# Substitutions at the interface of an antibody Fv and a YlxR domain protein

The target was a YlxR domain-containing protein from Bacillota, and the sequence used may represent a single domain. Its site spanned strands, loops and a helical stretch, with many arginines and lysines. All structures and binding effects described here were computed, and none was measured.

Target sequence: MKKKTPPMRICVGCGELCNKKEMLRIVASPEGTIAIDRTGKAAGRGAYIEPKAECFETAYKAKRLERSLKRAVSADIYENLKAELGLNEAE

Starting Fv: VH: QVQLQQSGAELMNPGASVKISCKSTGYTFTDYYMEWVKQRPGHGLEWMGEIDPLEGNTNHNEKFKGKAIFTADASSNTAYMELSSLTSEDSAVYYCAREGNFGMGGFDYWGQGTLVTVSA VL: DVLMTQTPLSLPVSLGDQASISCRSSQTLDYNPDDSGLEWYLQKPGQSPKLLIYKASNRFSGVPDRVSGSGSGTDFTLKISRVEAEDLGVYYCFQDFPFPLTFGGGTKLEIK

In silico complex, binder last:
């Protein structure tokens, strides 16, 4: 029987299972480069986050990207993510 | 209940290749990374690498790059590891294990292990 | 690579004793004050490893209260308050950050 439910991933911000298509994928390449992956196909370990201020702030403060990607994540990466999610105005 | 069932023991000639399977039941296979771990007698446990079974993305311990290839078949809920160019150093028990909480909580379920013996 | 050093290599005990196993990492495993990427596994004879502790101190489901983990930074300890026969086997610590993931060398808990 073919599964009909959408692919689900945990949001690193809120910790809830969410539709993968509704989240942004951050990828750590095998070489350790961290970038936003809008294709969903970039090689490497992925983490997913809903595009919400609460989720970004929780992930940032609790270092949830580092935990999920198994990599150090610089403040610059977090600032780039915040900008890509359109959250800079909320500061 | 989560279960990981591995394929049976293999006796191999040097230079051959072997493919080990790890069949998952009791959870959504594509939701969790699958990890591979090597245990030689007297050498403890070594992490070999992992695969995202939904996307097919892999990460290797550099030591095992070129030795191990990880694949997954979502239609059969089965992960695979292929070992190539076998030598006596590859004689070991190999485990698959599921990574819990998307990296936030351990390898929570393990397969029973697959013994690979490479003849001298 | 992060080096994980366990002591002792062998820990002979009598049933009912307290047991204590040390694990030291070559770099900090702390993501934040409440999250150390340190896990403990038990491998009983003839079995696959089983997760006991994650995040340095959190017991996995089904692990008895007599098994506890503690520590932060680079120094971690597993304690068993009253050793029972089911606790015998090899204990491994494990770091889950950064790649490559690495295990300690193991500590065999065995009867004197």

Numbering runs sequentially along each chain and follows no antibody scheme. Binder residues are marked heavy or light, and unmarked residues belong to the target. Each mutant was built from, and compared with, the working design, meaning the best design up to that point.

## 1. Heavy G103→D and light Y31→L

Heavy G103, in CDR-H3, had hydrogen-bonded to R67 through its backbone, while light Y31, in CDR-L1, lay against E66 and R67. The mutant was predicted to bind better than the starting Fv and became the working design.

Heavy D103 formed a salt bridge with R64. Light L31 stayed against R67 and made a backbone hydrogen bond to K63, and heavy F102 gained contact with V12, G15 and R64. An acid facing the basic helix plausibly helped, although the contributions could not be separated.

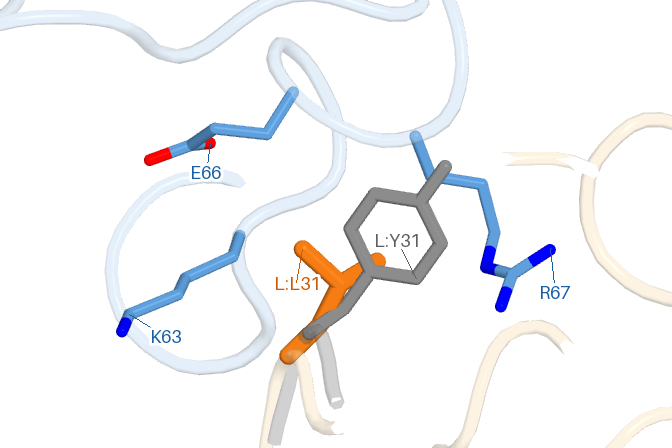
Light Y31→L beside K63, E66 and R67, with the old side chain gray, the new one orange and target residues blue. The close-ups each come from a single predicted structure, whose polar contacts are dashed; some don't hold up in repeat predictions, and the text doesn't count them.

## 2. Heavy D31→F and heavy Y32→L

In CDR-H1, heavy D31 had rested on M8 and hydrogen-bonded to its backbone, and heavy Y32 had grazed L17. With these changes applied, predicted binding stayed flat, and the working design was retained.

Heavy F31 settled against L17, while heavy L32 found no lasting partner. The new hydrophobic contact may simply have offset those surrendered.

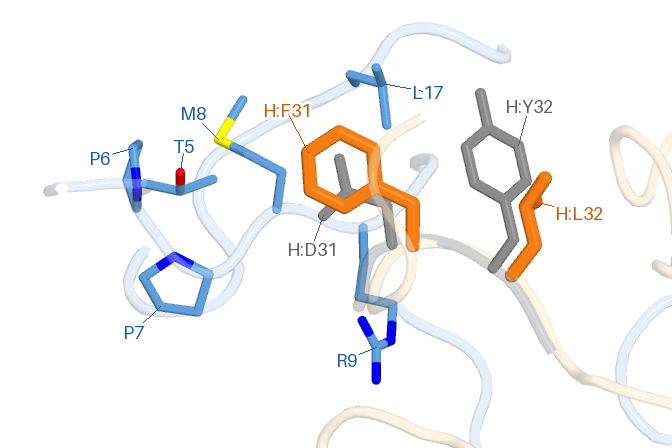
Heavy D31→F and heavy Y32→L near M8, R9 and L17.

## 3. Heavy L54→Q and light P98→Q

Heavy L54, in CDR-H2, had lain against P7, R9 and K20, and light P98, in CDR-L3, had only brushed K70. This variant probably bound better, according to the prediction, and both changes were carried forward.

Heavy Q54 remained against R9 and added a hydrogen bond to it. Light Q98 stayed marginal, but light D96 switched its salt bridge from R67 to K70. An amide may suit these charged neighbours better than leucine, though replacing the proline could also have mattered.

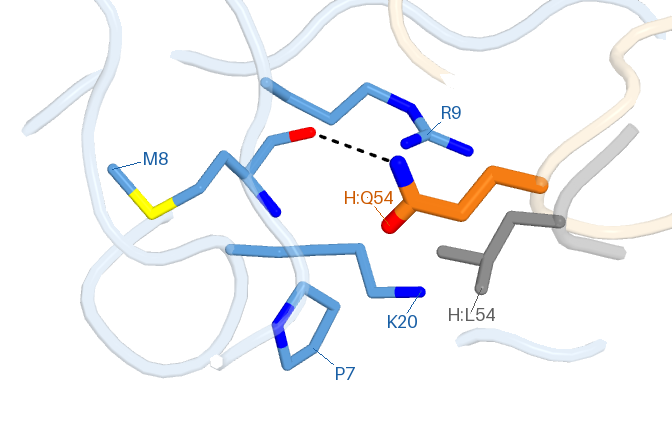
Heavy L54→Q among P7, M8, R9 and K20.

## 4. Heavy E50→L and heavy N59→D

In CDR-H2, heavy E50 had formed a salt bridge with R45, and heavy N59 had skimmed G44 and R45. Predicted binding under these changes was impaired, and they were discarded.

Heavy L50 scarcely reached R45, and heavy D59 made only glancing contact with R45 and R71. The likely cost was the lost charge pair, which the new acid did not replace.

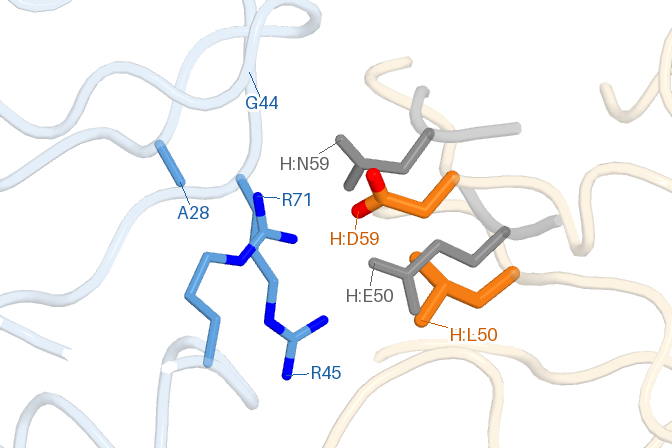
Heavy E50→L and heavy N59→D around G44, R45 and R71.

## 5. Heavy F102→L and light N32→T

Heavy F102 had nestled against I10, V12 and R64, while light N32 touched A62 and hydrogen-bonded to its backbone. Carrying these changes, the binder was predicted to be about as strong as the working design, which remained in place.

Heavy L102 covered the same residues and reached R67. Light T32 kept contact with A62 without the hydrogen bond. The patch seemed to accept an aliphatic side chain as well as a ring.

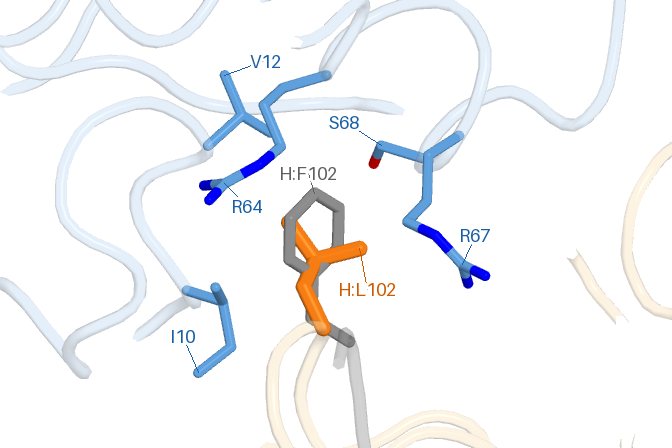
Heavy F102→L beside I10, V12, R64 and R67.

## 6. Heavy Y33→D and light F97→L

Heavy Y33, in CDR-H1, had leaned on R45, and light F97 had lain at the fringe of K70 and R71. In the prediction, the pair appeared to hurt binding, and it was dropped.

Heavy D33 made a salt bridge with R45, and light L97 remained peripheral. Since R45 already had acidic partners, another may have been worth less than an aromatic ring lying against the arginine.

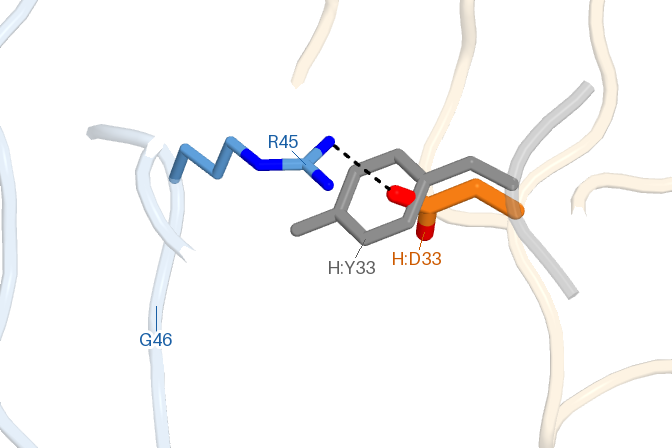
Heavy Y33→D beside R45 and G46.

## 7. Heavy N57→S and light D96→G

Heavy N57 had loosely bordered R25, A42, A43 and G44. Light D96 had held K70 by a salt bridge and a backbone hydrogen bond. The mutant was predicted to bind more weakly than the working design and was set aside.

Heavy S57 only brushed G44, and light G96 kept the backbone bond but lost the salt bridge. That loss, perhaps with the added flexibility of glycine, was the likelier cause.

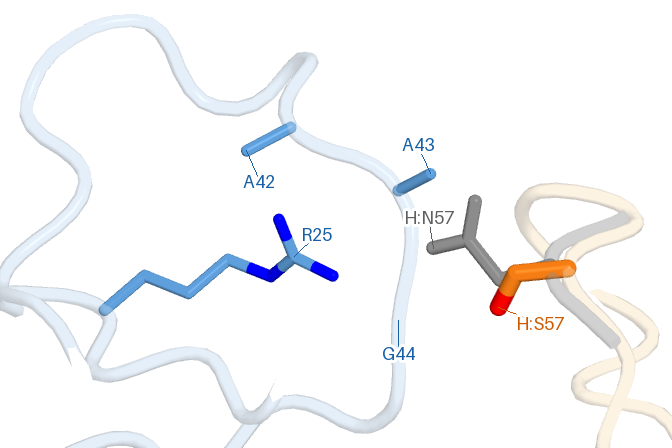
Heavy N57→S near R25, A42, A43 and G44.

## 8. Heavy Y33→F and light D35→L

Heavy Y33 had rested against R45, and light D35, in CDR-L1, had paired with R67. With these changes applied, predicted binding fell sharply, and neither was kept.

Heavy F33 preserved the contact with R45. Light L35 lay against A62, R64 and R67 and made a backbone hydrogen bond to R67, while light L31 lost its hold on K63 and R67. Nonpolar contact was apparently a poor substitute for the salt bridge, although the missing tyrosine hydroxyl may have contributed.

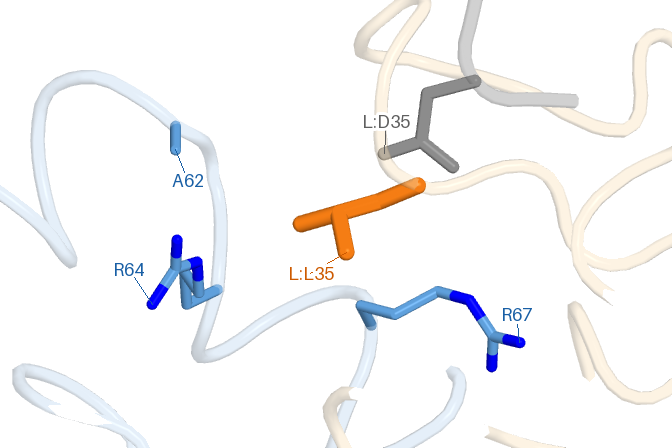
Light D35→L beside A62, R64 and R67.

## 9. Heavy N59→D and heavy E99→L

Heavy N59 had made slight contact with G44 and R45, whereas heavy E99, in CDR-H3, had formed salt bridges with R45 and K70. This variant was predicted to bind far worse and was not adopted.

Heavy D59 now paired with R71, but heavy L99 merely grazed R45. A charge pair at the edge seemed unable to replace an acid linking separate parts of the site.

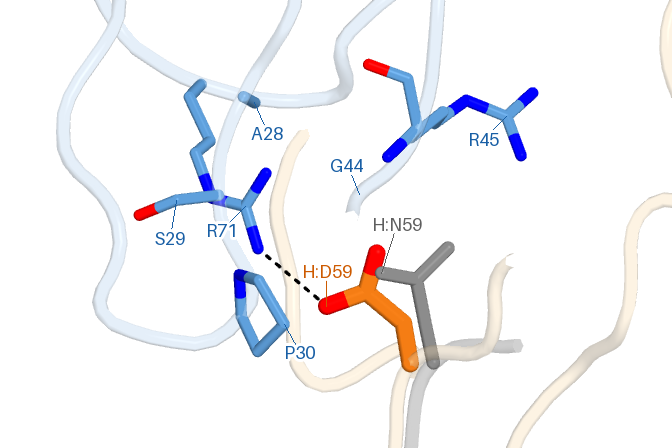
Heavy N59→D near G44, R45 and R71.

## 10. Heavy D52→N and light D35→E

Heavy D52, in CDR-H2, had formed a salt bridge with R9, as light D35 had with R67. Predicted binding under these changes was severely impaired, so the working design stood.

Heavy N52 offered R9 only a neutral hydrogen bond, while light E35 kept its salt bridge. Loss of charge opposite R9 was the more evident explanation, but the longer glutamate may also have fitted poorly.

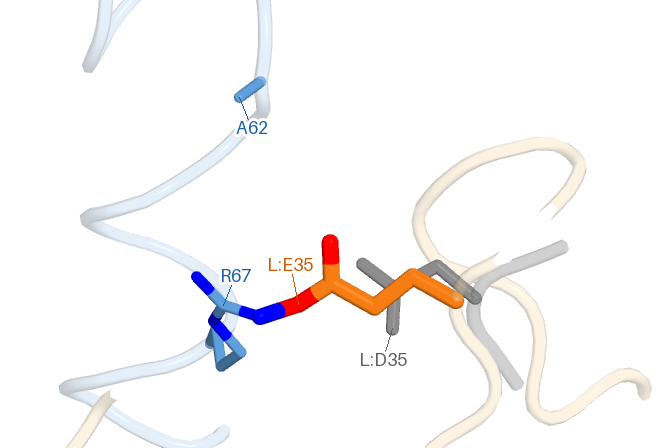
Light D35→E beside A62 and R67.

## 11. Heavy F102→W and light L31→E

Heavy F102 had contacted I10, V12 and R64. Light L31 had lain along K63, E66 and R67, with a backbone hydrogen bond to K63. Carrying these changes, the binder was predicted to be weaker, and they were abandoned.

Heavy W102 exchanged V12 for G15. Light E31 lost the leucine's contacts and came close to E66. Repulsion between these acids probably contributed, suggesting that even a basic site does not welcome negative charge everywhere.

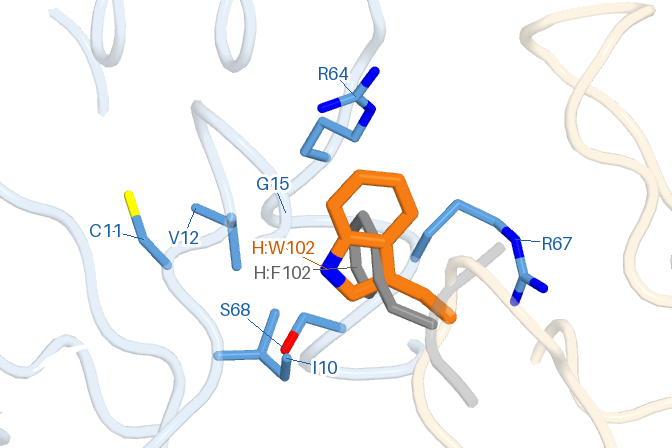
Heavy F102→W among I10, V12, G15 and R64.

## 12. Heavy E99→L and heavy F102→L

Heavy E99 had bridged R45 and K70, and heavy F102 had sat against I10, V12 and R64. The calculation suggested that the pair hurt binding, and it was not retained.

Heavy L99 and heavy L102 were left only brushing R45 and R67, respectively. Because heavy F102→L had been tolerated in mutant 5, removal of the acid was the probable cause, consistent with mutant 9.

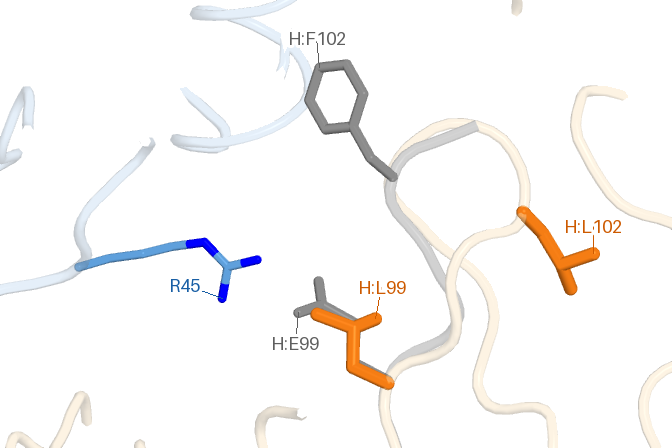
Heavy E99→L and heavy F102→L near R45, with the old binder laid onto the new pose.

## 13. Heavy D31→L and light F99→L

Heavy D31 had no stable contact in the working design by this stage. Light F99, in CDR-L3, had lain against R45 and K70, sharing a main-chain hydrogen bond with K70. The mutant was predicted to bind better and became the working design.

Heavy L31 reached L17, light L99 preserved the phenylalanine's contacts, and light N32 moved its hydrogen bond from the backbone of A62 to that of K61. The hydrophobic contact may have helped, but heavy F31 had also reached L17 in mutant 2 without a net gain, so the credit remained uncertain.

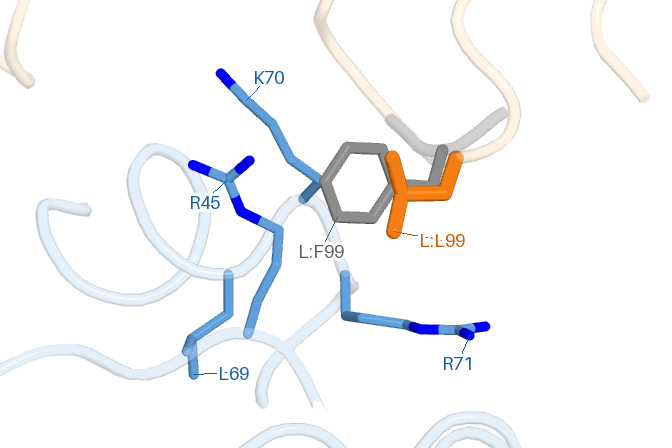
Light F99→L beside R45, L69, K70 and R71.

## 14. Heavy F102→L and light N32→T

In the updated working design, heavy F102 had touched I10, V12, G15, R64 and R67, while light N32 lay against K63 and hydrogen-bonded to the backbone of K61. With the changes applied, predicted binding stayed level, and they were not carried forward.

Heavy L102 contacted V12, R67 and S68, and light T32 lay against A62 and K63 without the hydrogen bond. As in mutant 5, light D96 regained its salt bridge with R67, which may have offset small losses.

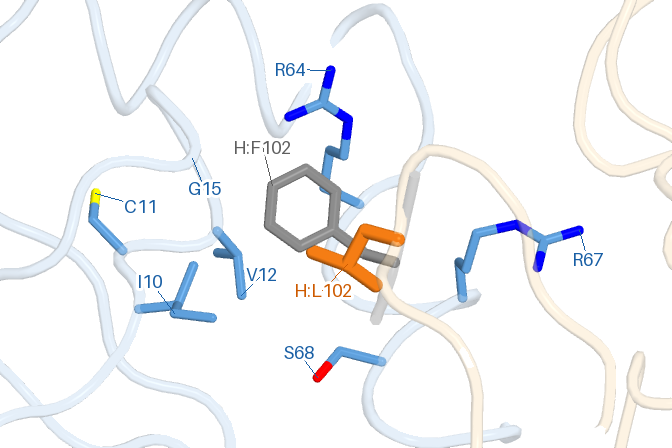
Heavy F102→L among I10, V12, R64, R67 and S68.

## 15. Light K55→L and light L99→Y

Light K55, in CDR-L2, had lain against R67 despite their like charges. Light L99 had contacted R45 and K70, with the main-chain bond to K70. This variant was predicted to bind much worse and was discarded.

Light L55 stayed against R67, and light Y99 hydrogen-bonded to R45. However, light positions 96 and 99 lost their backbone bonds to K70. Since phenylalanine had fitted at light position 99, the added hydroxyl may have displaced CDR-L3, outweighing any relief of repulsion.

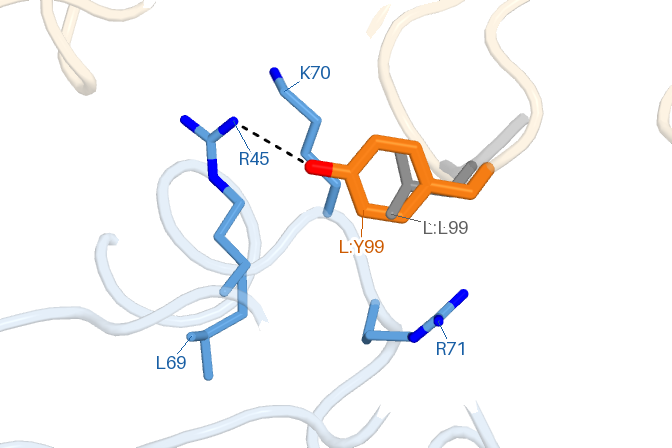
Light L99→Y beside R45, L69, K70 and R71.

## 16. Heavy E99→D and light S36→R

Heavy E99 had paired with R45 and K70, and light S36, in CDR-L1, had just reached R67. Predicted binding under these changes was preserved, and the working design stayed as it was.

The shorter heavy D99 kept the salt bridge to R45 but not to K70, while light R36 remained marginal and light D96 gained a salt bridge with R67. Set beside the leucine mutants, this suggested that charge mattered more than length at heavy position 99.

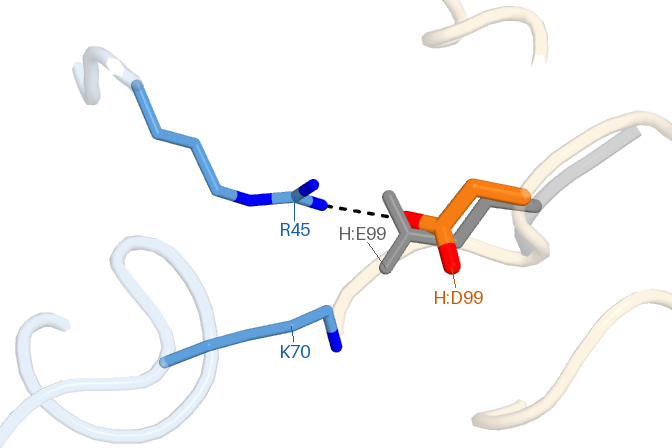
Heavy E99→D beside R45 and K70.

## 17. Heavy D52→L and light F97→Y

Heavy D52 had formed a salt bridge with R9, and light F97 had skirted K70 and R71. Carrying these changes, the binder was predicted to be far weaker, and neither was kept.

Heavy L52 hardly met R9, and heavy Q54 lost its contacts with M8, R9 and K20. Light Y97 stayed peripheral. Together with mutant 10, this pointed to heavy D52 as an anchor for CDR-H2.

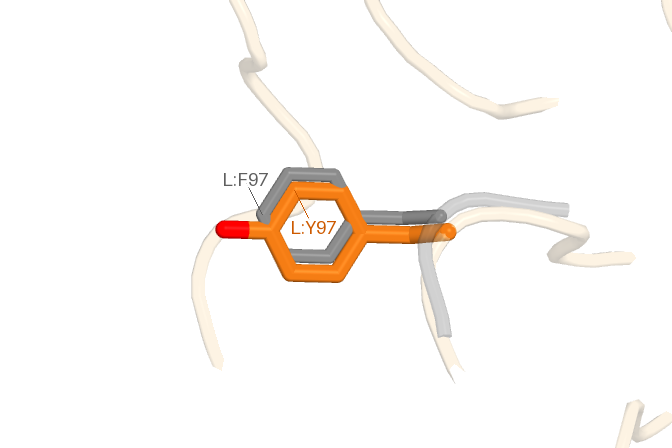
Light F97→Y, with no target residue close enough to be drawn.

## The final design and what the target favored

Mutant 13 was the best design overall, with a confidently modelled interface and far better predicted binding than the start. It carried heavy D31→L, L54→Q and G103→D, and light Y31→L, P98→Q and F99→L. The salt bridge first seen from heavy D103 to R64 was not among its final contacts.

Final Fv: VH: QVQLQQSGAELMNPGASVKISCKSTGYTFTLYYMEWVKQRPGHGLEWMGEIDPQEGNTNHNEKFKGKAIFTADASSNTAYMELSSLTSEDSAVYYCAREGNFDMGGFDYWGQGTLVTVSA VL: DVLMTQTPLSLPVSLGDQASISCRSSQTLDLNPDDSGLEWYLQKPGQSPKLLIYKASNRFSGVPDRVSGSGSGTDFTLKISRVEAEDLGVYYCFQDFQLPLTFGGGTKLEIK

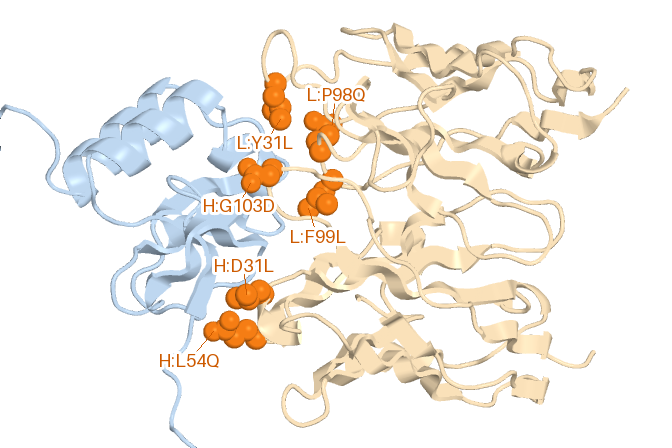
The final complex, with the target pale blue, the binder pale orange and side chains that differ from the start as orange spheres.

Because changes came in pairs, preferences at single positions remained inferences. The predictions chiefly favored well-placed acids: heavy D52 against R9, heavy E50 and an acid at heavy position 99 against R45, light D35 against R67, and light D96 against K70. Every mutant that neutralized one of these had weaker predicted binding.

Around those charges, the predictions favored tyrosine at heavy position 33 against R45, phenylalanine or leucine at heavy position 102 near V12, and glutamine at heavy position 54 beside R9 and K20. Leucine suited heavy position 31 at L17, light position 31 at R67, and light position 99 at R45 and K70. The results argued against exchanging salt bridges for nonpolar contact, placing an acid beside E66, or disturbing the backbone bonds between CDR-L3 and K70.